Mutations in a minibinder against a putative bacterial tRNA methyltransferase

The target was a putative tRNA (cytidine(34)-2'-O)-methyltransferase from bacteria.

Target sequence: MAVAQHHLKVALVEPEIPHNTGAVGRSCLALGAQLHLVHPMGFRLSAEQVRRSGLDYWQHVQPVMHDSLDEFIGAVPDPERFWLFTTKAGRNLYEVDFAESDWLVFGPESRGLPGQLLEANPDRLLRIPMATTHVRSLNLANAVSVALFEAWRQLNHPSAE

Starting binder sequence: MPRGPADLTPLERRRALGLLRYLIVKYREQREAAARGGATEEDRAETRRVARKIRELIRLLFN

The predicted pose of the binder on its target:
């Protein structure tokens, strides 16, 4: 029987688009991953905004909020177990083994993770591979789902019985 | 041991080192941007805050 427990985390650094954050929340809820949101954000997920966007499940997501990137980096339990998703990475997500307490970290939709974070962590960078050069990146919610489901697959569907 | 033991667990030490590494890169970039001109007082205040945090982390890690 595959191991059912994990403590995967998804962090959105300065997310810009409420609909994407909501969709990420759905993926996190579906897989039992904890969502972290890092300010500043250009929007709030008020009860009215959630209702208007059809995000009835959001009350169950209960994201952890962080006041700044600096504070978030200081709060990450193990910097060797966090992964920074960037189109600039040489290594793709299928080339690494995810562990049950890994963090999957994504940047703002318009500009990605800040360069100083990437420079400080060159061994933690992952890209989502693409078969074409006509698309440079995926929508944030799609990127999170791809990465989170692969990490979850590794932890919950090992080859052993 | 090359130094006296800190009260940090191995995980806490890794966390502090990770933050320190990030802040050092951030500080370098802040200084380079200021050298190019146009730094506001808010930019300079943020740079000083980062410098203080770096010193605190060095003290924590290395006594």

Every structure and outcome described here was predicted by computation, and none was measured.

1. The binder mutation L23F was predicted to be highly damaging. Leu23, in the binder's first helix, had only grazed the target's Asp70, and the mutant could not be placed reliably on the target. A rigid aromatic ring may be a poor neighbour for that carboxylate, although no modelled contacts were available to show this.

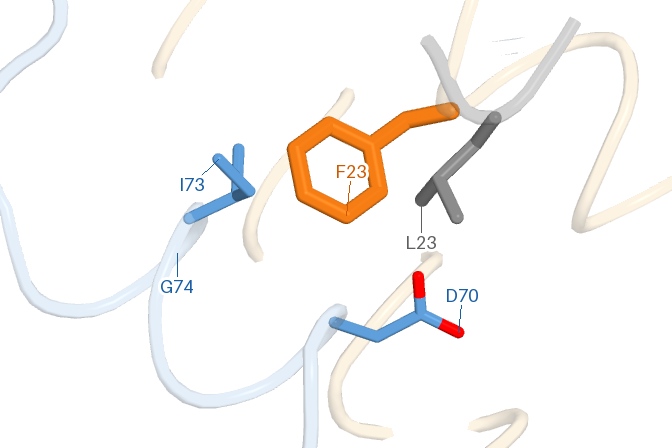
L23F near the target's Asp70, Ile73 and Gly74, with the old side chain in gray, the new one in orange and target residues in blue. Here and below, any dashes link polar atoms that lie close in one sampled model; the text counts only contacts that most of the models share.

2. K26W came out far behind the starting design in the prediction. The binder's Lys26 had formed a salt bridge with the target's Asp70. Tryptophan removed the charge and added bulk, either of which could explain why no dependable binding mode was found.

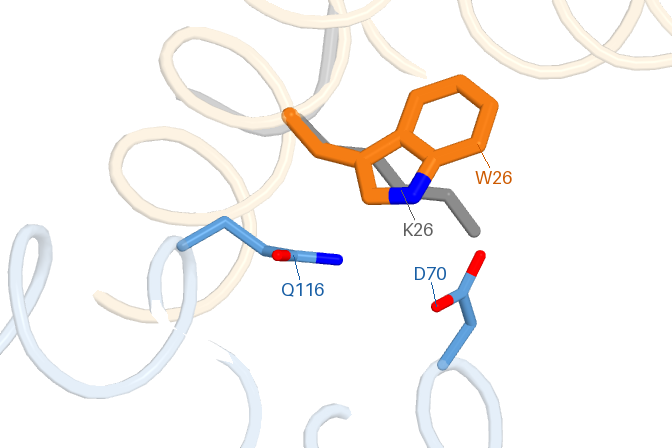
K26W, overlaid on the earlier design's pose, with the target's Asp70 and Gln116.

3. R15M was predicted to be strongly deleterious. The binder's Arg15 had rested against the target's Gly74 and Pro77, where a helix runs into a loop, and the mutant's placement was uncertain. Methionine is long but lacks arginine's hydrogen-bond donors, suggesting that nonpolar contact was insufficient here.

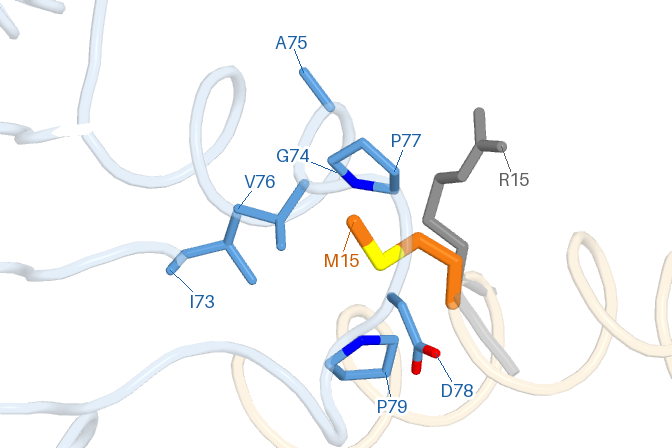
R15M, overlaid on the earlier design's pose, beside target residues Ile73 to Pro79.

4. G18N came out ahead in the prediction and became the best design so far. The binder's Gly18 had hardly reached the target's Pro79, whereas Asn18 lay against it and hydrogen-bonded to the target's Asn121. The amide probably filled a gap with a useful polar link. Elsewhere on the binder, Leu19 reached the target's Asp70 and Glu29 hydrogen-bonded to its Gln116, while Tyr22 let go of Asp70 and Ile73.

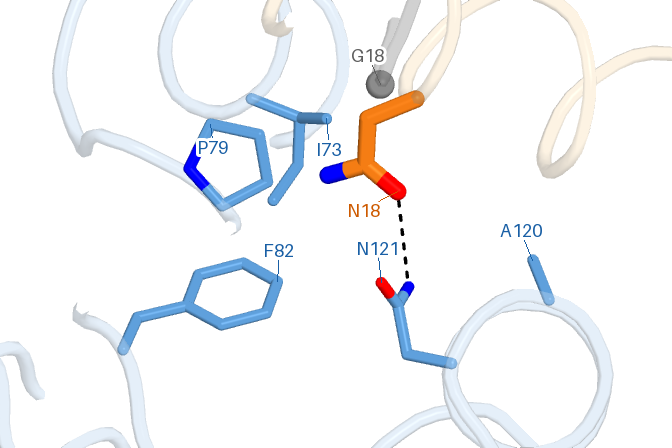
G18N among the target's Ile73, Pro79, Phe82, Ala120 and Asn121.

5. The double mutant Y22W/E29T was predicted to be very harmful. The binder's Trp22 kept tyrosine's contacts with the target's Leu69, Gln116 and Leu117, and added Ile73 and a hydrogen bond to Asp70. Its Thr29 still touched Gln116 but made no hydrogen bond, and its Asn18 lost the bond to the target's Asn121. These losses may have outweighed the gains, but the effects of the two mutations could not be separated.

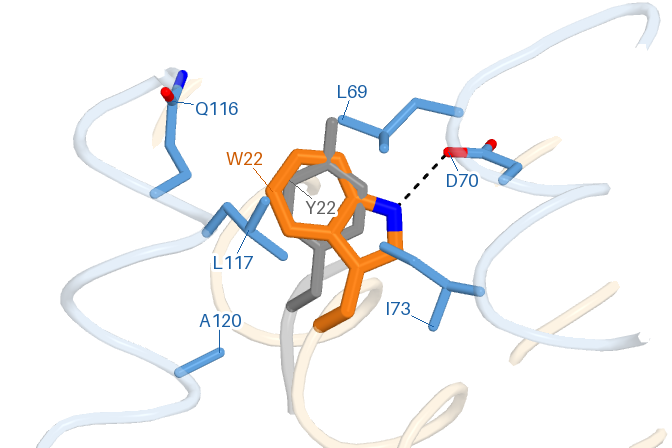
Y22W with the target's Leu69, Asp70, Ile73, Gln116, Leu117 and Ala120.

6. With N18Q, the design fell behind in the prediction. The binder's Gln18 retained the contact with the target's Pro79 and the hydrogen bond to Asn121, and also reached Ile73. However, the binder's Arg21 lost its hydrogen bond to the backbone of the target's Ala120, so the extra methylene may have disturbed the neighbouring fit.

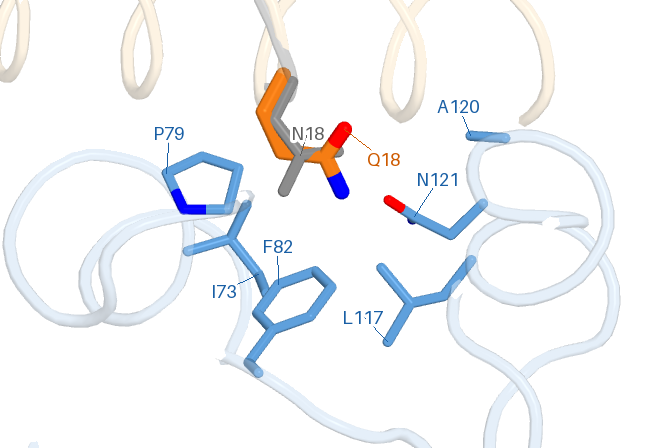
N18Q with the target's Ile73, Pro79, Phe82, Leu117, Ala120 and Asn121.

7. L19M was predicted to be deleterious. The binder's Leu19 had covered Asp70, Ile73 and Gly74 on a target helix, but methionine touched only Ile73, and the binder's Arg15 shifted toward the target's Pro77 and Pro79. Leucine's forked tip apparently covered this surface better than an unbranched chain.

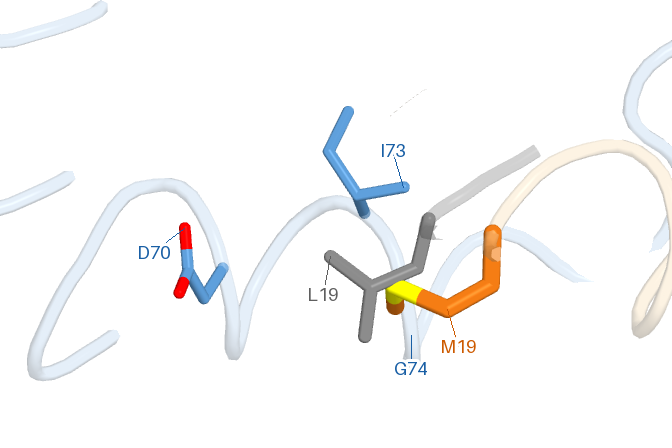
L19M facing the target's Asp70, Ile73 and Gly74.

8. Although it conserved charge, R15K was predicted to be severely damaging. In the best design so far, Arg15 lay along the target's Gly74, Ala75 and Val76 and hydrogen-bonded to the backbone of Val76 and Pro77. Lysine merely touched Pro77, and the binder's Asn18 and Glu29 lost their hydrogen bonds to the target. Bonding to this backbone seemed to matter more than positive charge.

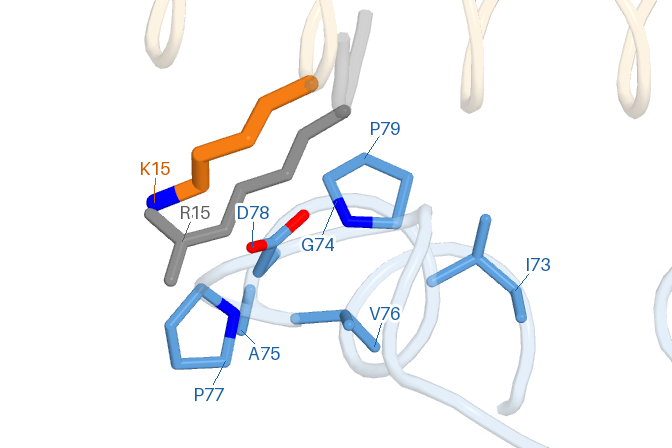
R15K beside target residues Ile73 to Pro79.

9. R14Y came out far behind in the prediction. The binder's Arg14 had formed salt bridges with Asp78 and Glu80 in the target loop while lying against Pro79 and Glu80. Tyrosine kept only the Pro79 contact, and the hydrogen bonds from the binder's Asn18 and Glu29 also disappeared. An uncharged ring was probably a poor match for this acidic loop.

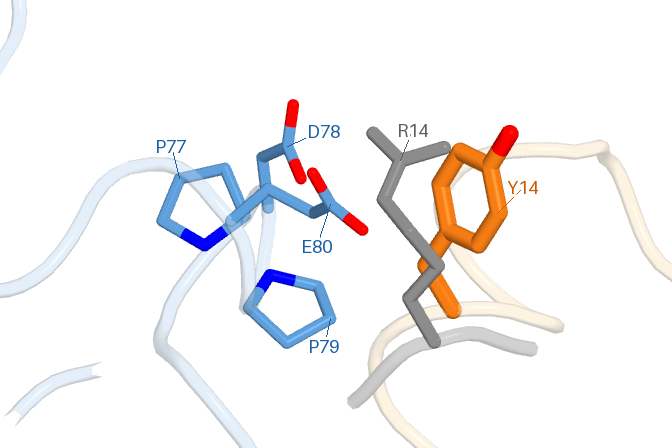
R14Y with the target's Pro77, Asp78, Pro79 and Glu80.

10. The prediction for E29Q was that it would be harmful. Like glutamate, the binder's Gln29 touched and hydrogen-bonded to the target's Gln116, and it removed a negative charge near the target's Glu119. The binder's Lys26 also regained its salt bridge with the target's Asp70. These apparently favorable changes did not explain the outcome.

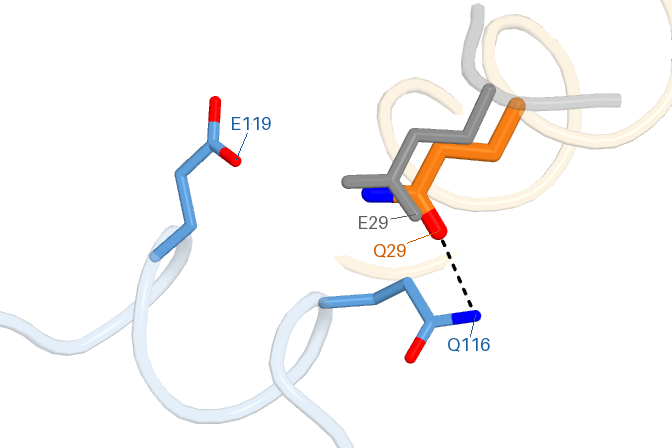
E29Q near the target's Gln116 and Glu119.

11. R15Q/E29F was predicted to be neutral and was not carried forward. The binder's Gln15 made less surface contact than arginine but hydrogen-bonded to the backbone of the target's Ala75 and Val76. Its Phe29 exchanged the hydrogen bond to the target's Gln116 for contact across Gly115, Gln116 and Glu119, while its Arg14 lost the salt bridge to Asp78. Both mutations may have been harmless, or one may have offset the other.

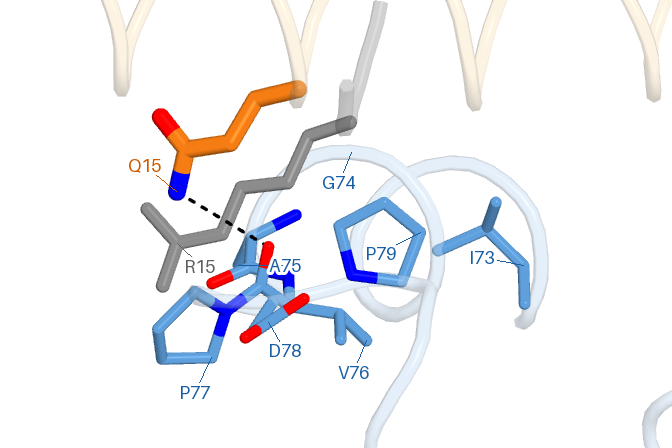
R15Q beside target residues Ile73 to Pro79.

12. A strongly deleterious effect was predicted for R14H. Histidine, shorter than arginine and mostly uncharged, only brushed the target's Asp78 and Pro79 and formed no salt bridge. The bond between the binder's Asn18 and the target's Asn121 was lost again. Together with R14Y, this suggested that the loop called for a long, positive side chain.

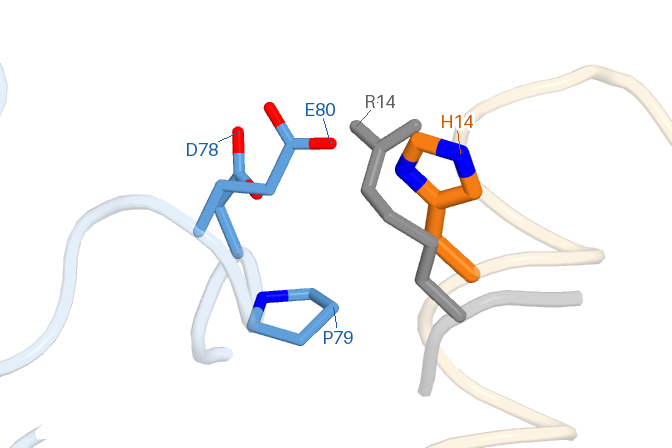
R14H with the target's Asp78, Pro79 and Glu80.

13. L19I ended up far behind in the prediction. The binder's Ile19 touched the target's Ile73 and Gly74 but, like methionine, missed Asp70. The binder also lost the hydrogen bond from Asn18 to Asn121 and a salt bridge from Arg49 to Asp70. Since leucine and isoleucine are isomers, shape was the likely cause, with branching next to the backbone perhaps altering how the helix sat.

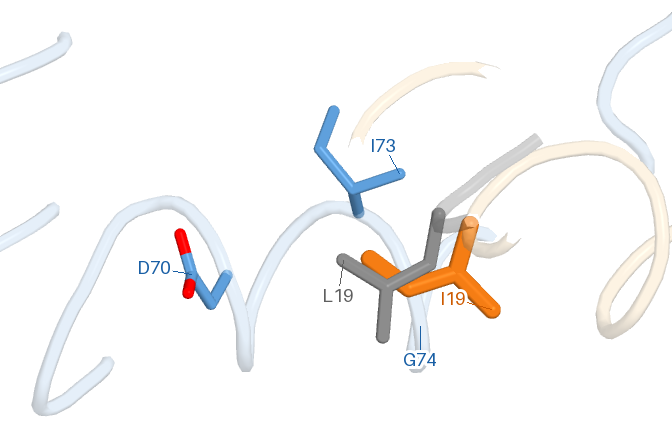
L19I facing the target's Asp70, Ile73 and Gly74.

14. R15K/N18E was predicted to be highly damaging. The binder's Arg15 and Asn18 had hydrogen-bonded to the target's loop backbone and Asn121, respectively, and without them no reliable complex emerged. R15K had already been very harmful alone, so the contribution of glutamate remained unknown.

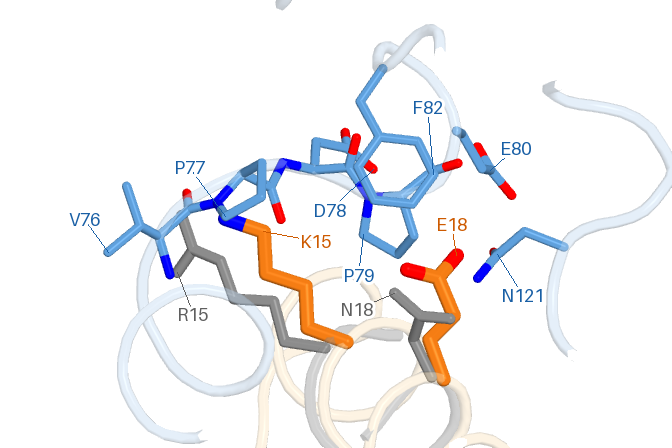
R15K/N18E, overlaid on the earlier design's pose, with target residues Val76 to Glu80, Phe82 and Asn121.

15. V25I was predicted to be beneficial and joined G18N in the best design so far. The binder's Val25 had touched Gln116 and Glu119 on a target helix, and isoleucine kept both while extending to Ala120. The added methylene plausibly filled the space against this helix more snugly.

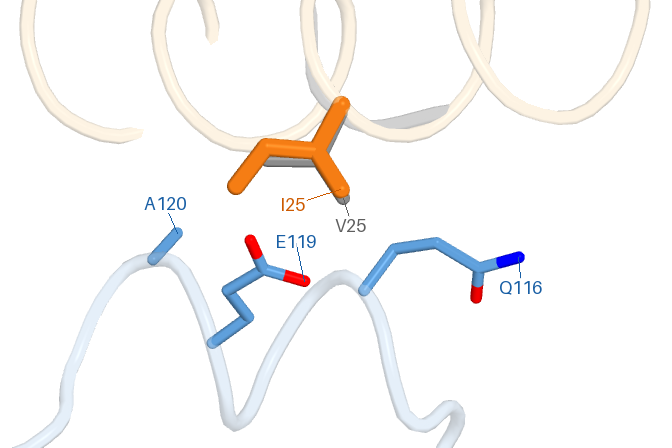
V25I against the target's Gln116, Glu119 and Ala120.

16. For R15W, the prediction was a very harmful effect. The binder's Arg15 had been hydrogen-bonded to the backbone of the target's Ala75 and Val76, and the mutant had no trustworthy placement. The bulky indole was probably unable to reproduce those bonds.

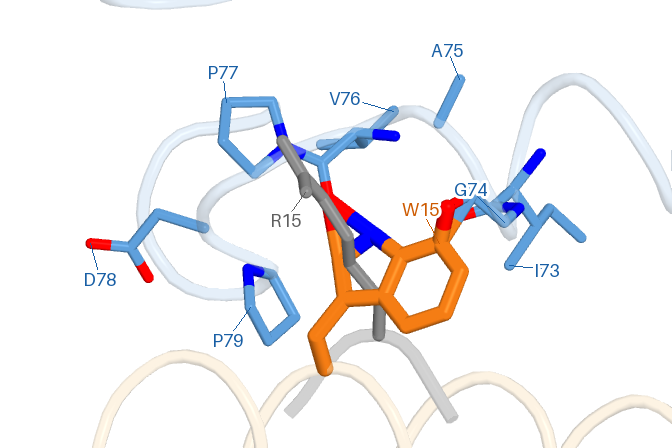
R15W beside target residues Ile73 to Pro79.

17. I25V/E29Y came out behind in the prediction. The binder's Val25 touched the same target residues as isoleucine, including Ala120, so any advantage of isoleucine probably lay in closeness of fit. Its Tyr29 lay against the target's Gly115 and Gln116 and hydrogen-bonded to Glu119 instead of Gln116, while its Asn18 lost the bond to Asn121. Because the mutant also undid a helpful mutation, the decline could not be assigned to tyrosine.

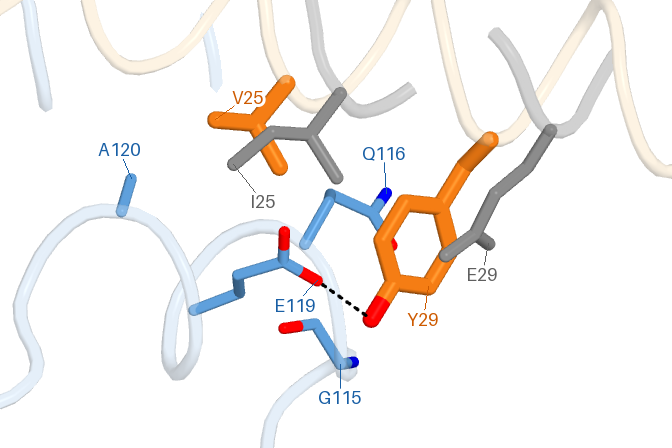
I25V/E29Y with the target's Gly115, Gln116, Glu119 and Ala120.

18. L23K/E29D was predicted to be advantageous, and both mutations were carried forward. Where leucine had scarcely touched the target's Asp70, the binder's Lys23 lay against it and formed a salt bridge, while the binder's Arg49 gave up its own bridge to that residue. The shorter Asp29 kept the hydrogen bond to the target's Gln116 without bringing its charge close to Glu119. Both changes made electrostatic sense, but neither was tested alone.

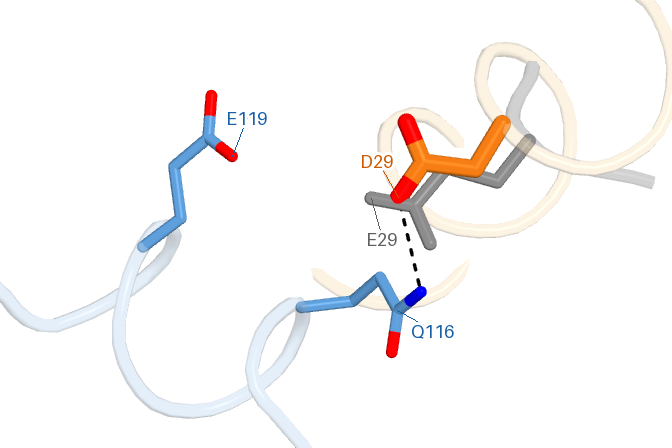
E29D near the target's Gln116 and Glu119.

19. R15H was predicted to be tolerated, without improving on the best design so far, so arginine was kept. Like arginine, the binder's His15 lay along the target's Gly74, Ala75 and Val76, and its backbone hydrogen bonds went to Val76 and Pro77 instead of Ala75 and Val76. The binder's Leu19 and Lys23 lost some contact with the target's Ile73 and Asp70, respectively. The result supported the inference that position 15 needed backbone bonding more than charge.

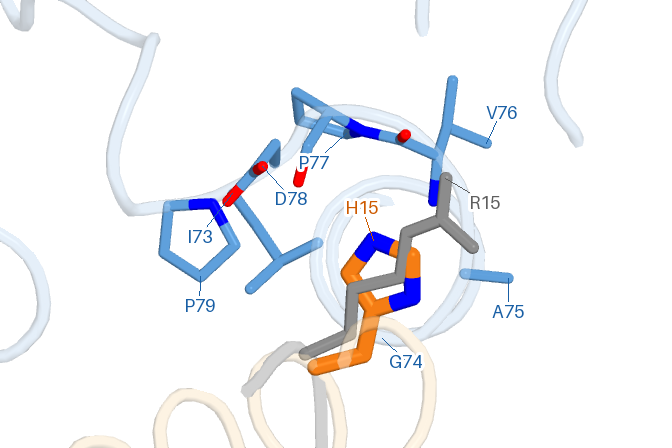
R15H beside target residues Ile73 to Pro79.

The best design overall was mutant 18, which carried G18N/L23K/V25I/E29D. It came out far ahead of the starting design in the prediction, and its interface was modelled with confidence.

Final binder sequence: MPRGPADLTPLERRRALNLLRYKIIKYRDQREAAARGGATEEDRAETRRVARKIRELIRLLFN

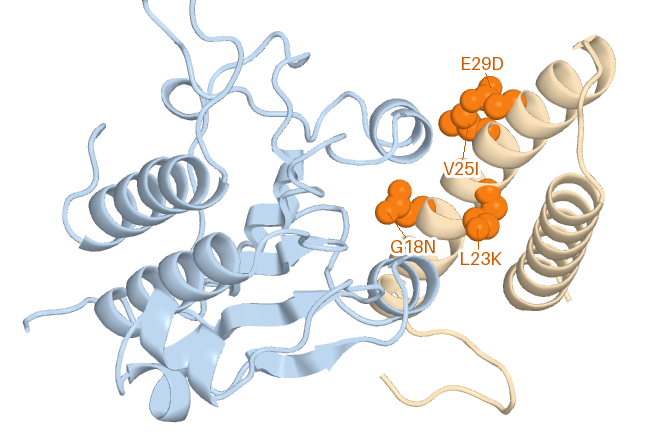
The final complex, with the target in pale blue, the binder in pale orange and the side chains that differ from the start as orange spheres.

The predictions favored a binder whose first helix spanned the target's Asp78 loop and two neighbouring helices. At the loop, they favored arginine at binder position 14 to pair with Asp78 and Glu80. Position 15 suited a side chain that hydrogen-bonded to the target backbone from Ala75 to Pro77: arginine, histidine or possibly glutamine. Position 18 did best with the short amide of asparagine, bonded to the target's Asn121, alongside the binder's Arg21, bonded to the Ala120 backbone.

Against the target helices, the predictions favored closely fitting nonpolar side chains: Leu19 over the target's Ile73 and Gly74, and Ile25 against Gln116, Glu119 and Ala120. The binder's Tyr22 sat on Leu69 and Leu117, and its Arg28 paired with Glu119. Lys23 and Asp29 were favored as a pair, meeting the target's Asp70 and Gln116, respectively.

The predictions argued against tyrosine or histidine at binder position 14; methionine, lysine or tryptophan at 15; glutamine at 18 or 29; methionine or isoleucine at 19; and phenylalanine at 23 or tryptophan at 26, near the target's Asp70. Even conservative replacements were often predicted to be harmful, so this target appeared to reward side-chain length and shape as well as charge.